Mutational analysis of a nanobody designed against ribosomal-protein-alanine acetyltransferase

The target was ribosomal-protein-alanine acetyltransferase from Gammaproteobacteria.

Target sequence: MIIRPLAVTDAPLVHDFFVRNWHHLKPWVPQLAVSYKDAAQCASGVTRLVEAAQSGSSIRFLLLTDDQTQLVASCTLSQIVHGPFQACYMGYDIDAAYEGKGLMRALCQHAIAHAFGPLKLHRIMANYMPHNNRSARLLKRLGFKIEGVAQNYLEINGRWENHVLTALTHHQSPTSRFQ

Starting nanobody sequence, numbered sequentially along the chain: EVQLVESGGGLVQAGDSLRLSCTASGRDIIILIAAWFRQAPGKEREFVSVIYWSTGATDYADSVRGRFSISADSAKNTVYLQMNSLKPEDTAVYYCAVEVLEIDLEYDYATVYVHWGQGTQVTVSS

Predicted structure:
């Protein structure tokens, strides 16, 4: 398997991932993401994400099969803000066939290391719907702490859903994982 | 069963250059982060340089910034440390360390491990 940043040429892989996993993702995806079922709108979205990475406001890491023909998982750092805030949001998804194998955790760990290392951030926020037990367990294992509940946080399947708010803060050197 | 093979150390004069290499062997691994550390006699091991494999982002200890350069060859699973303008205070055993994602082919269980090389001696005489 390969881990690398999203490139513009990955739009077909992103679209295929979304279409293959739509029934699995549908309960959890924001309303605006539904447009990615359309290949042209997905390609436009990928272009915008690559532009955001070039400007430093976002970065999406992909986990791919060795032949790079299949997208397995992604982890996105978004709304990267420097200065006194030094924070971002983290979102993630994984192909249903690859769940429960430690892959999502490993990809998130890599994105977190990038946020606290190269990006020099202090804080990462990750939010989930209260009944999303897999996200709750993943974020706890990654060291995220619950900070509250946001009312009507995102529109999902035509409803404004509450989210549990979590964050991870950086208290160690960028290379502490080697200690 | 990832194994690290370090090479490139030796004895040189102040002002000389050396290039260290560290190759990770193993099947079904993804290198995530690679780093160099060093330990001089009677001192604690210290950070030298790091490279983030997916983005190519790098960082350096202040004592080596501008003189040392870390790079990677993904096709060979190899990390390099180019050491220029060497000083006697650079004398140490240099260790590579890698963080790898190792994928178990059985029921697809992946785990992140840290591996250390055995070290290579660099001696800079005045």
């Amino acid at each position: 398997m390969i881990i690398r940043p999203l490139a513009v040429t990955d739009a077909p892989l992103v679209h295929d991932f979304f279409v293959r996993n739509w029934h699995h993702l549908k309960p959890w995806v924001p309303q605006l993401a539904v447009s990615y079922k359309d290949a042209a709108q997905c390609a436009s979205g990928v272009t915008r994400l690559v532009e955001a990475a070039q400007s430093g406001s976002s970065i999406r890491f992909l986990l791919l099969t060795d032949d790079q023909t299949q997208l397995v998982a992604s982890c996105t750092l978004s709304q990267i803000v420097h200065g006194p805030f030094q924070a971002c949001y983290m979102g993630y998804d994984i192909d249903a066939a690859y769940e429960g194998k430690g892959l999502m955790r490993a990809l998130c760990q890599h994105a977190i290391a990038h946020a606290f290392g190269p990006l020099k951030l202090h804080r990462i926020m990750a939010n989930y719907m209260p009944h999303n037990n897999r996200s709750a367990r993943l974020l706890k294992r990654l060291g995220f702490k619950i900070e509250g509940v946001a009312q009507n946080y995102l529109e999902i399947n035509g409803r404004w859903e509450n989210h549990v708010l979590t964050a991870l803060t950086h208290h160690q050197s960028p290379t502490s994982r080697f200690q | 069963e990832v194994q690290l093979v370090e090479s490139g150390g030796g004895l040189v004069q102040a002002g000389d250059s050396l290039r260290l290499s560290c190759t990770a062997s193993g099947r079904d691994i993804i290198i995530l982060i690679a780093a160099w550390f060093r330990q001089a006699p009677g001192k604690e091991r210290e950070f030298v340089s790091v490279i983030y494999w997916s983005t190519g982002a790098t960082d350096y200890a202040d004592s080596v910034r501008g003189r040392f350069s870390i790079s990677a060859d993904s096709a060979k699973n190899t990390v390099y440390l180019q050491m220029n303008s060497l000083k006697p205070e650079d004398t140490a055993v240099y260790y590579c360390a890698v963080e790898v994602l190792e994928i178990d082919l059985e029921y697809d269980y992946a785990t992140v491990y840290v591996h250390w090389g055995q070290g290579t001696q660099v001696t800079v005489s005045s």

All structures, and all judgements of whether a mutation strengthened, weakened or maintained binding, came from computation rather than measurement.

1. The first candidate, A35→T/I103→V, was predicted to be strongly deleterious. In the starting nanobody, A35 of CDR1 lay against target F178, and I103 of CDR3 touched target M1. The mutant could not be placed reliably on the target. Threonine may have crowded the phenyl ring, or the shorter valine may have fallen short of the methionine, but the two effects were not separated. The starting design remained the parent sequence.

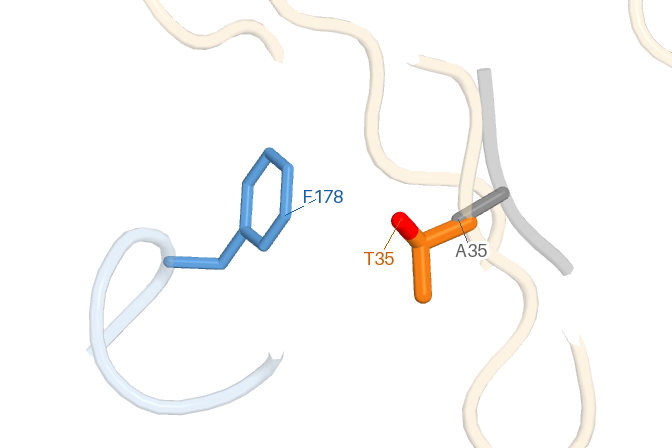
Binder mutation A35→T beside target F178, with the old side chain in gray, the new one in orange and the target in blue. These views use one predicted model apiece and draw its polar contacts as dashes; the text counts only contacts that most of the models share.

2. With I33→F/D108→E, predicted affinity decreased sharply. Binder I33 in CDR1 had rested against target R177 and F178, whereas D108 in CDR3 only grazed target K101. No dependable model of the new complex emerged. Because position 33 was more closely engaged, a poor fit of the larger aromatic ring was a plausible cause, although the longer acid could not be excluded. Neither mutation was kept.

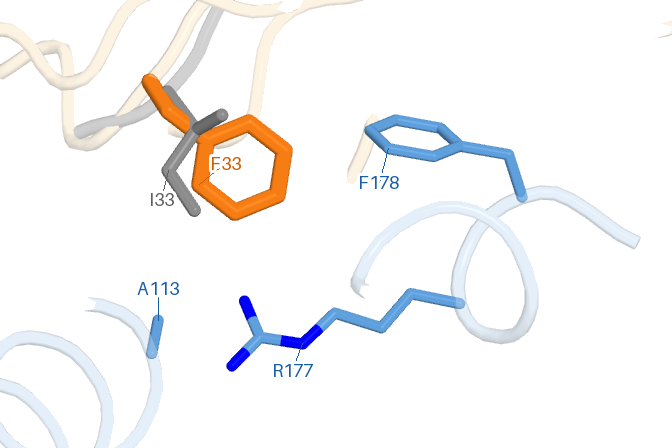
Binder mutation I33→F with target A113, R177 and F178.

3. The single CDR3 mutation I103→W was predicted to be beneficial. Where isoleucine had met target M1, tryptophan lay against target L103, and binder Y109 gained contacts with target G100 and G102. The broad indole ring probably offered the leucine a good nonpolar surface and helped to settle CDR3 along this target loop. This candidate became the parent sequence.

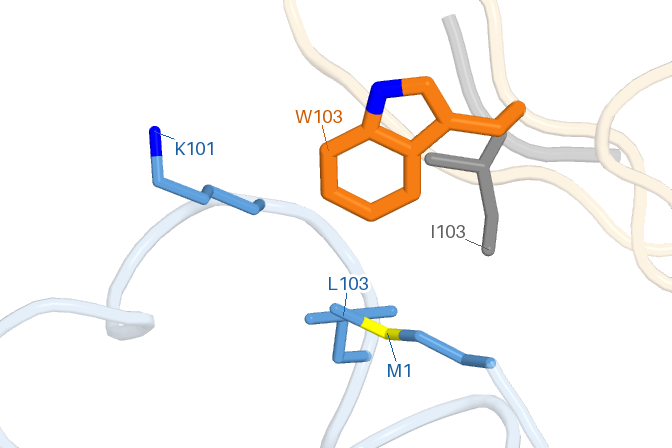
Binder mutation I103→W among target M1, K101 and L103.

4. T55→D, in CDR2, was predicted to be very harmful. The threonine had contacted target F61 and H114 and formed a hydrogen bond to the histidine, whereas the aspartate variant had no well-defined binding mode. As the only mutation, it accounted for the decline. The likely reason was that it removed a methyl group and brought a charged, strongly hydrated carboxylate to an aromatic surface. The parent sequence retained T55.

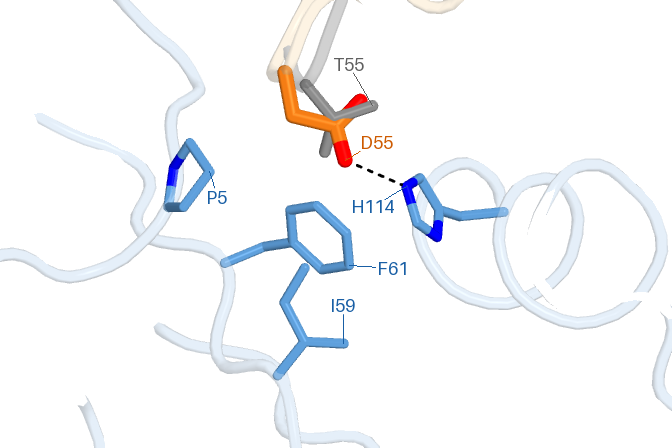
Binder mutation T55→D with target P5, I59, F61 and H114.

5. Combining D59→F/Y109→F produced a large decrease in predicted affinity. Binder D59 in CDR2 had formed a salt bridge with target K120, and Y109 in CDR3 had lain along target G100, K101 and G102. Phenylalanine removed the charge from the first site and the hydroxyl from the second. Either loss could have mattered, and the modelled complex was too uncertain to reveal new contacts. The pair was discarded.

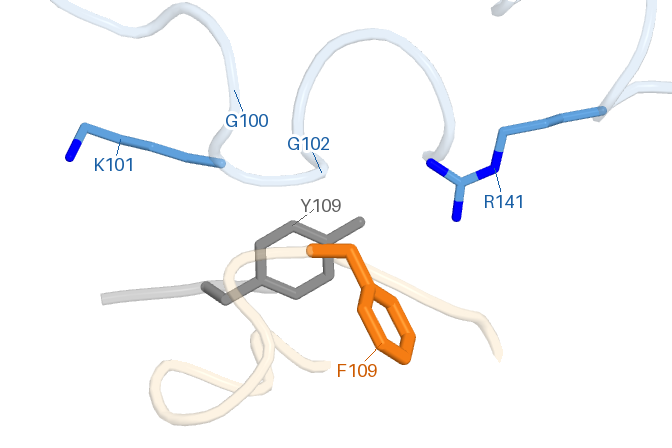
Binder mutation Y109→F, superimposed on the parent's pose, with target G100, K101, G102 and R141.

6. The adjacent CDR2 mutations S54→N/T55→L were predicted to be highly deleterious. Binder S54 had fitted among target I3, F61 and H110, hydrogen bonding to H110, while T55 had engaged target F61 and H114. No trustworthy placement was found for the mutant. Both replacements were larger than the original residues, suggesting that this part of CDR2 had little spare room, though neither could be blamed individually. The parent sequence was unchanged.

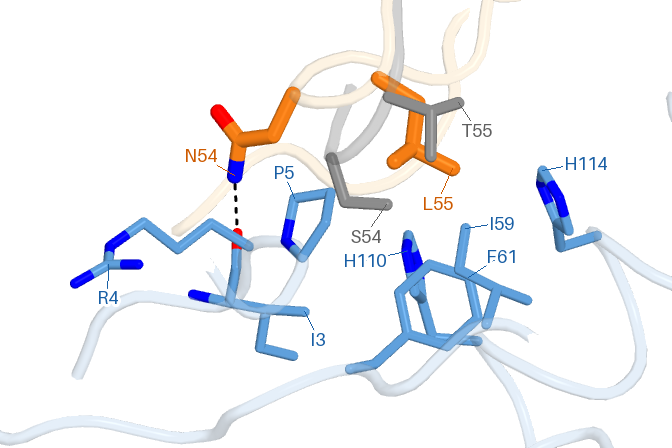
Binder mutations S54→N/T55→L with target residues including I3, F61, H110 and H114.

7. For L32→F/Y52→W, predicted affinity increased. In CDR1, L32 had touched target H110; phenylalanine kept that contact and also reached target I3 and A106. In CDR2, Y52 had met target A113 and P118, whereas tryptophan covered target G117, P118 and P174. Binder I30 and V50 also gained contacts with target I2 and T175, respectively. Against this, binder S54 no longer nestled against target F61 and H110, T55 lost its hydrogen bond to target H114, and binder D28 approached the similarly charged target D66. Wider coverage by the larger rings presumably outweighed these costs, although the share of each mutation was unknown. Both joined W103 in the parent sequence.

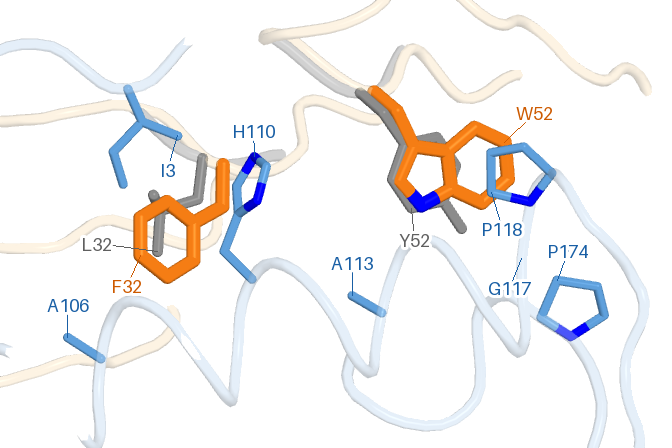
Binder mutations L32→F/Y52→W with target I3, A106, H110, A113, G117, P118 and P174.

8. The CDR3 pair E99→D/D108→R was predicted to be severely harmful. Both parent residues formed salt bridges, E99 with target R177 and D108 with target K101, and E99 also lay alongside its arginine partner. The mutant's position on the target was unresolved. Aspartate at 99 preserved the charge but may have lacked the reach, while arginine at 108 would have set a positive charge against a lysine. Both original acids were retained.

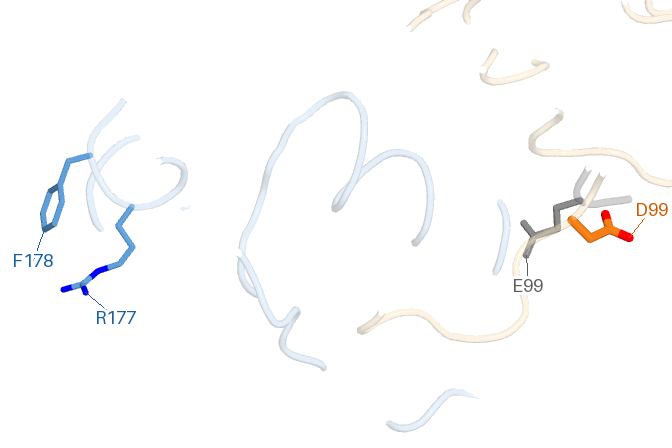
Binder mutation E99→D beside target R177 and F178.

9. A57→L/V112→N lowered predicted affinity substantially. In CDR2, leucine touched target P118 just as alanine had. In CDR3, V112 had rested on the helical target residues A106 and Q109, and asparagine exchanged these contacts for a hydrogen bond to target R105. Binder A110 gained a backbone hydrogen bond to the same arginine and Y109 reached target G100, while binder V50 lost target T175. The new polar bonds may have been poor compensation for valine's close fit, or leucine may have displaced CDR2. The candidate was not carried forward.

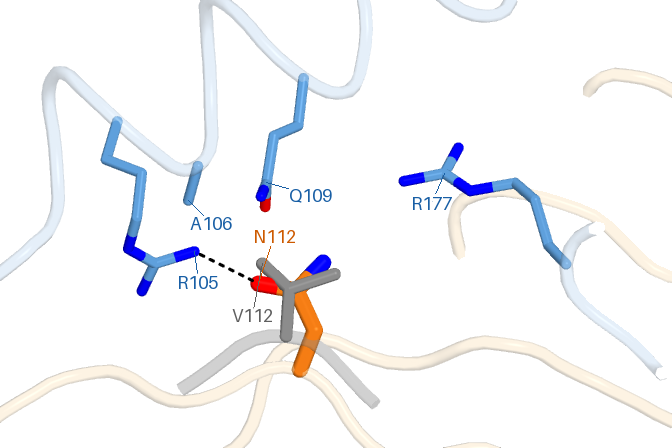
Binder mutation V112→N with target R105, A106, Q109 and R177.

10. The candidate carrying A57→Y/W103→M was predicted to be strongly deleterious. Tyrosine, like alanine, contacted only target P118. Methionine preserved tryptophan's contact with target L103 but not that with target K101. Binder S54 regained its fit against target F61 and H110, while binder V50 and V112 parted from target T175 and Q109, respectively. The V50 contact had thus disappeared in both candidates with a large residue at 57, hinting that bulk there shifted CDR2, although each carried another mutation. The parent sequence stood.

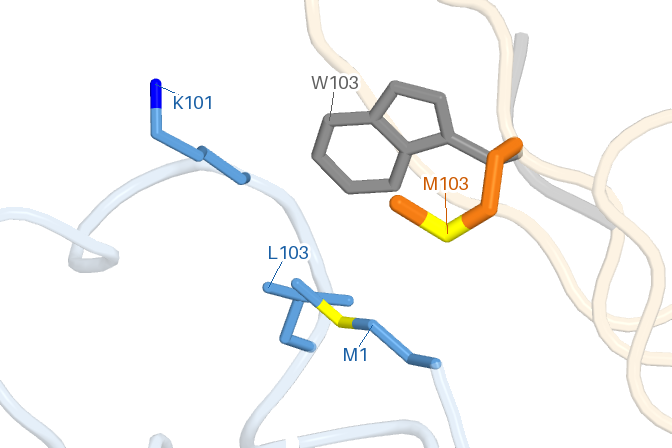
Binder mutation W103→M among target M1, K101 and L103.

11. After A57→G/Y109→F, predicted affinity fell steeply. Glycine lacked the methyl group with which binder A57 had touched target P118, and it made no persistent contact. Binder F109 lay against target K101 and G102 as tyrosine had. The contacts therefore pointed to position 57, where glycine could also have loosened the loop. However, Y109→F had also been present in candidate 5, so a role for the hydroxyl remained possible. Neither mutation was adopted.

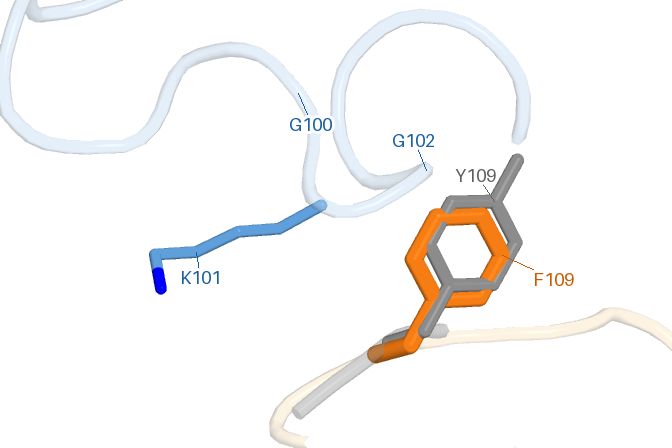
Binder mutation Y109→F alongside target G100, K101 and G102.

12. Introducing two tryptophans, A35→W/V114→W, was predicted to be very harmful. Binder A35 in CDR1 and V114 in CDR3 both bordered target F178, and the mutant yielded no credible arrangement of the complex. These small side chains probably left a hollow for the target's phenyl ring, which one or both indoles would have filled. The parent sequence kept alanine and valine.

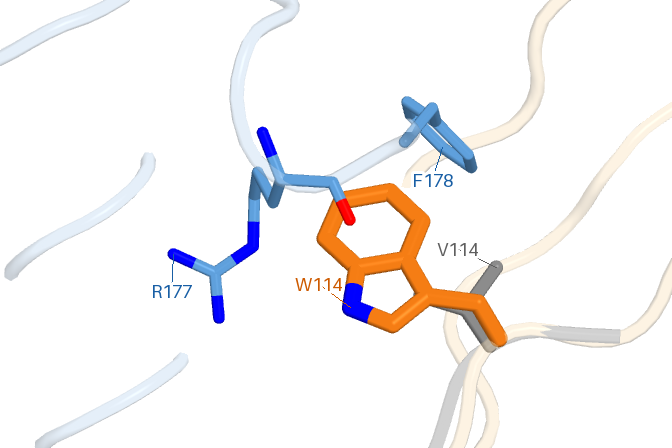
Binder mutation V114→W, superimposed on the parent's pose, with target R177 and F178.

13. On its own, F32→R in CDR1 caused a large decrease in predicted affinity. Phenylalanine had spanned target I3, A106 and H110, whereas the arginine variant could not be positioned with any certainty. This largely nonpolar patch had accommodated both leucine and phenylalanine, and it probably offered nothing to repay the cost of stripping water from a charged guanidinium group. F32 was retained.

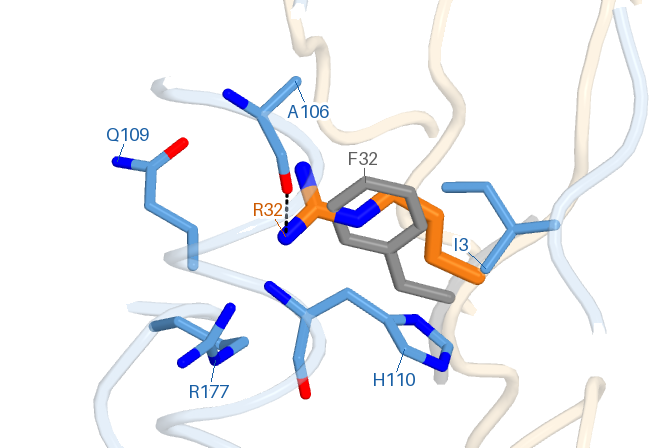
Binder mutation F32→R with target I3, A106, Q109, H110 and R177.

14. T55→V/W103→I, which restored the starting residue at 103, was predicted to be helpful. Valine in CDR2 kept threonine's contacts with target F61 and H114. Isoleucine in CDR3 touched target M1 and L103, where tryptophan had touched target K101 and L103. Binder D28 gained a hydrogen bond to the backbone of target M1, binder L105 also reached that methionine, and F32 extended to target Q109, while binder Y109 left target K101 and G102. Valine resembles threonine in shape but is nonpolar, so it may have suited the aromatic patch without aspartate's charge or leucine's bulk, particularly as the hydrogen bond from T55 had already been lost. Since tryptophan had been favored over isoleucine in candidate 3, either valine offset the reversion or the preference at 103 had changed with the surrounding sequence. Both mutations entered the parent sequence.

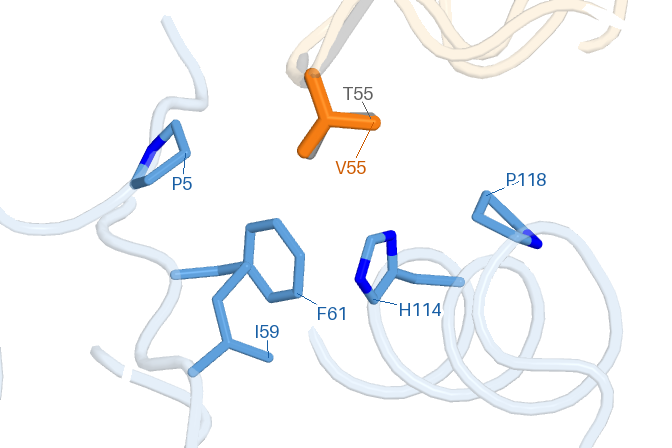
Binder mutation T55→V with target P5, I59, F61, H114 and P118.

15. The CDR3 mutations A110→T/V114→I were predicted to be approximately neutral. Binder A110 had formed a backbone-to-backbone hydrogen bond with target K101 and touched target G102 and L103; threonine also bonded to that backbone and kept the same neighbors. Isoleucine at 114 maintained valine's contact with target F178 and added target R177. Binder L105 moved from target M1 to K101, and D108 no longer lay against that lysine. Modest enlargement thus appeared to be tolerated without net benefit, and the parent sequence was left as it was.

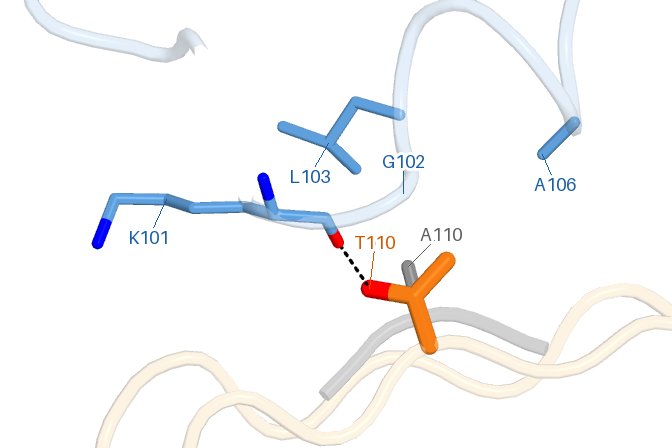
Binder mutation A110→T with target K101, G102, L103 and A106.

The best design overall was candidate 14. It differed from the start by L32→F/Y52→W/T55→V, and its predicted affinity was much higher.

Final sequence: EVQLVESGGGLVQAGDSLRLSCTASGRDIIIFIAAWFRQAPGKEREFVSVIWWSVGATDYADSVRGRFSISADSAKNTVYLQMNSLKPEDTAVYYCAVEVLEIDLEYDYATVYVHWGQGTQVTVSS

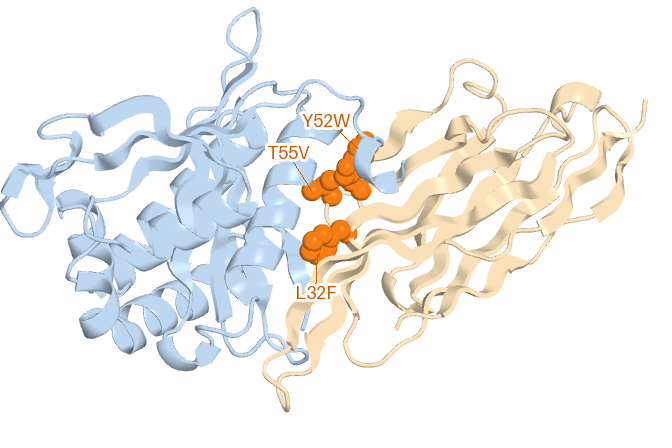
The final complex, with the target in pale blue, the binder in pale orange and the mutated side chains F32, W52 and V55 as orange spheres.

Taken together, the predictions favored nonpolar side chains sized to each part of the target. Aromatic rings were favored jointly at binder position 32, against target I3, Q109 and H110, and at position 52, over target G117, P118 and P174. Nearby, the preferred CDR2 residues were compact: serine at 54 to hydrogen bond with target H110, valine at 55 against target F61 and H114, and alanine at 57 against target P118. Target F178 was enclosed by binder I33, A35, A97 and V114 together with framework F37 and W116, a pocket that tolerated isoleucine at 114.

In CDR3, the predictions favored keeping E99 and D108 opposite target R177 and K101, a small residue at 110 bonded to the backbone of target K101, and valine at 112 against target A106 and Q109. Binder position 103 accepted isoleucine or tryptophan, depending on context. The clearest features to avoid were arginine at 32 and aspartate at 55, each of which brought a charge to a largely nonpolar surface. With less certainty, because the mutations came in pairs, the predictions also argued against crowding the pocket for target F178, enlarging the small CDR2 residues, placing glycine at 57 or asparagine at 112, removing the hydroxyl of Y109, and disturbing the salt bridges.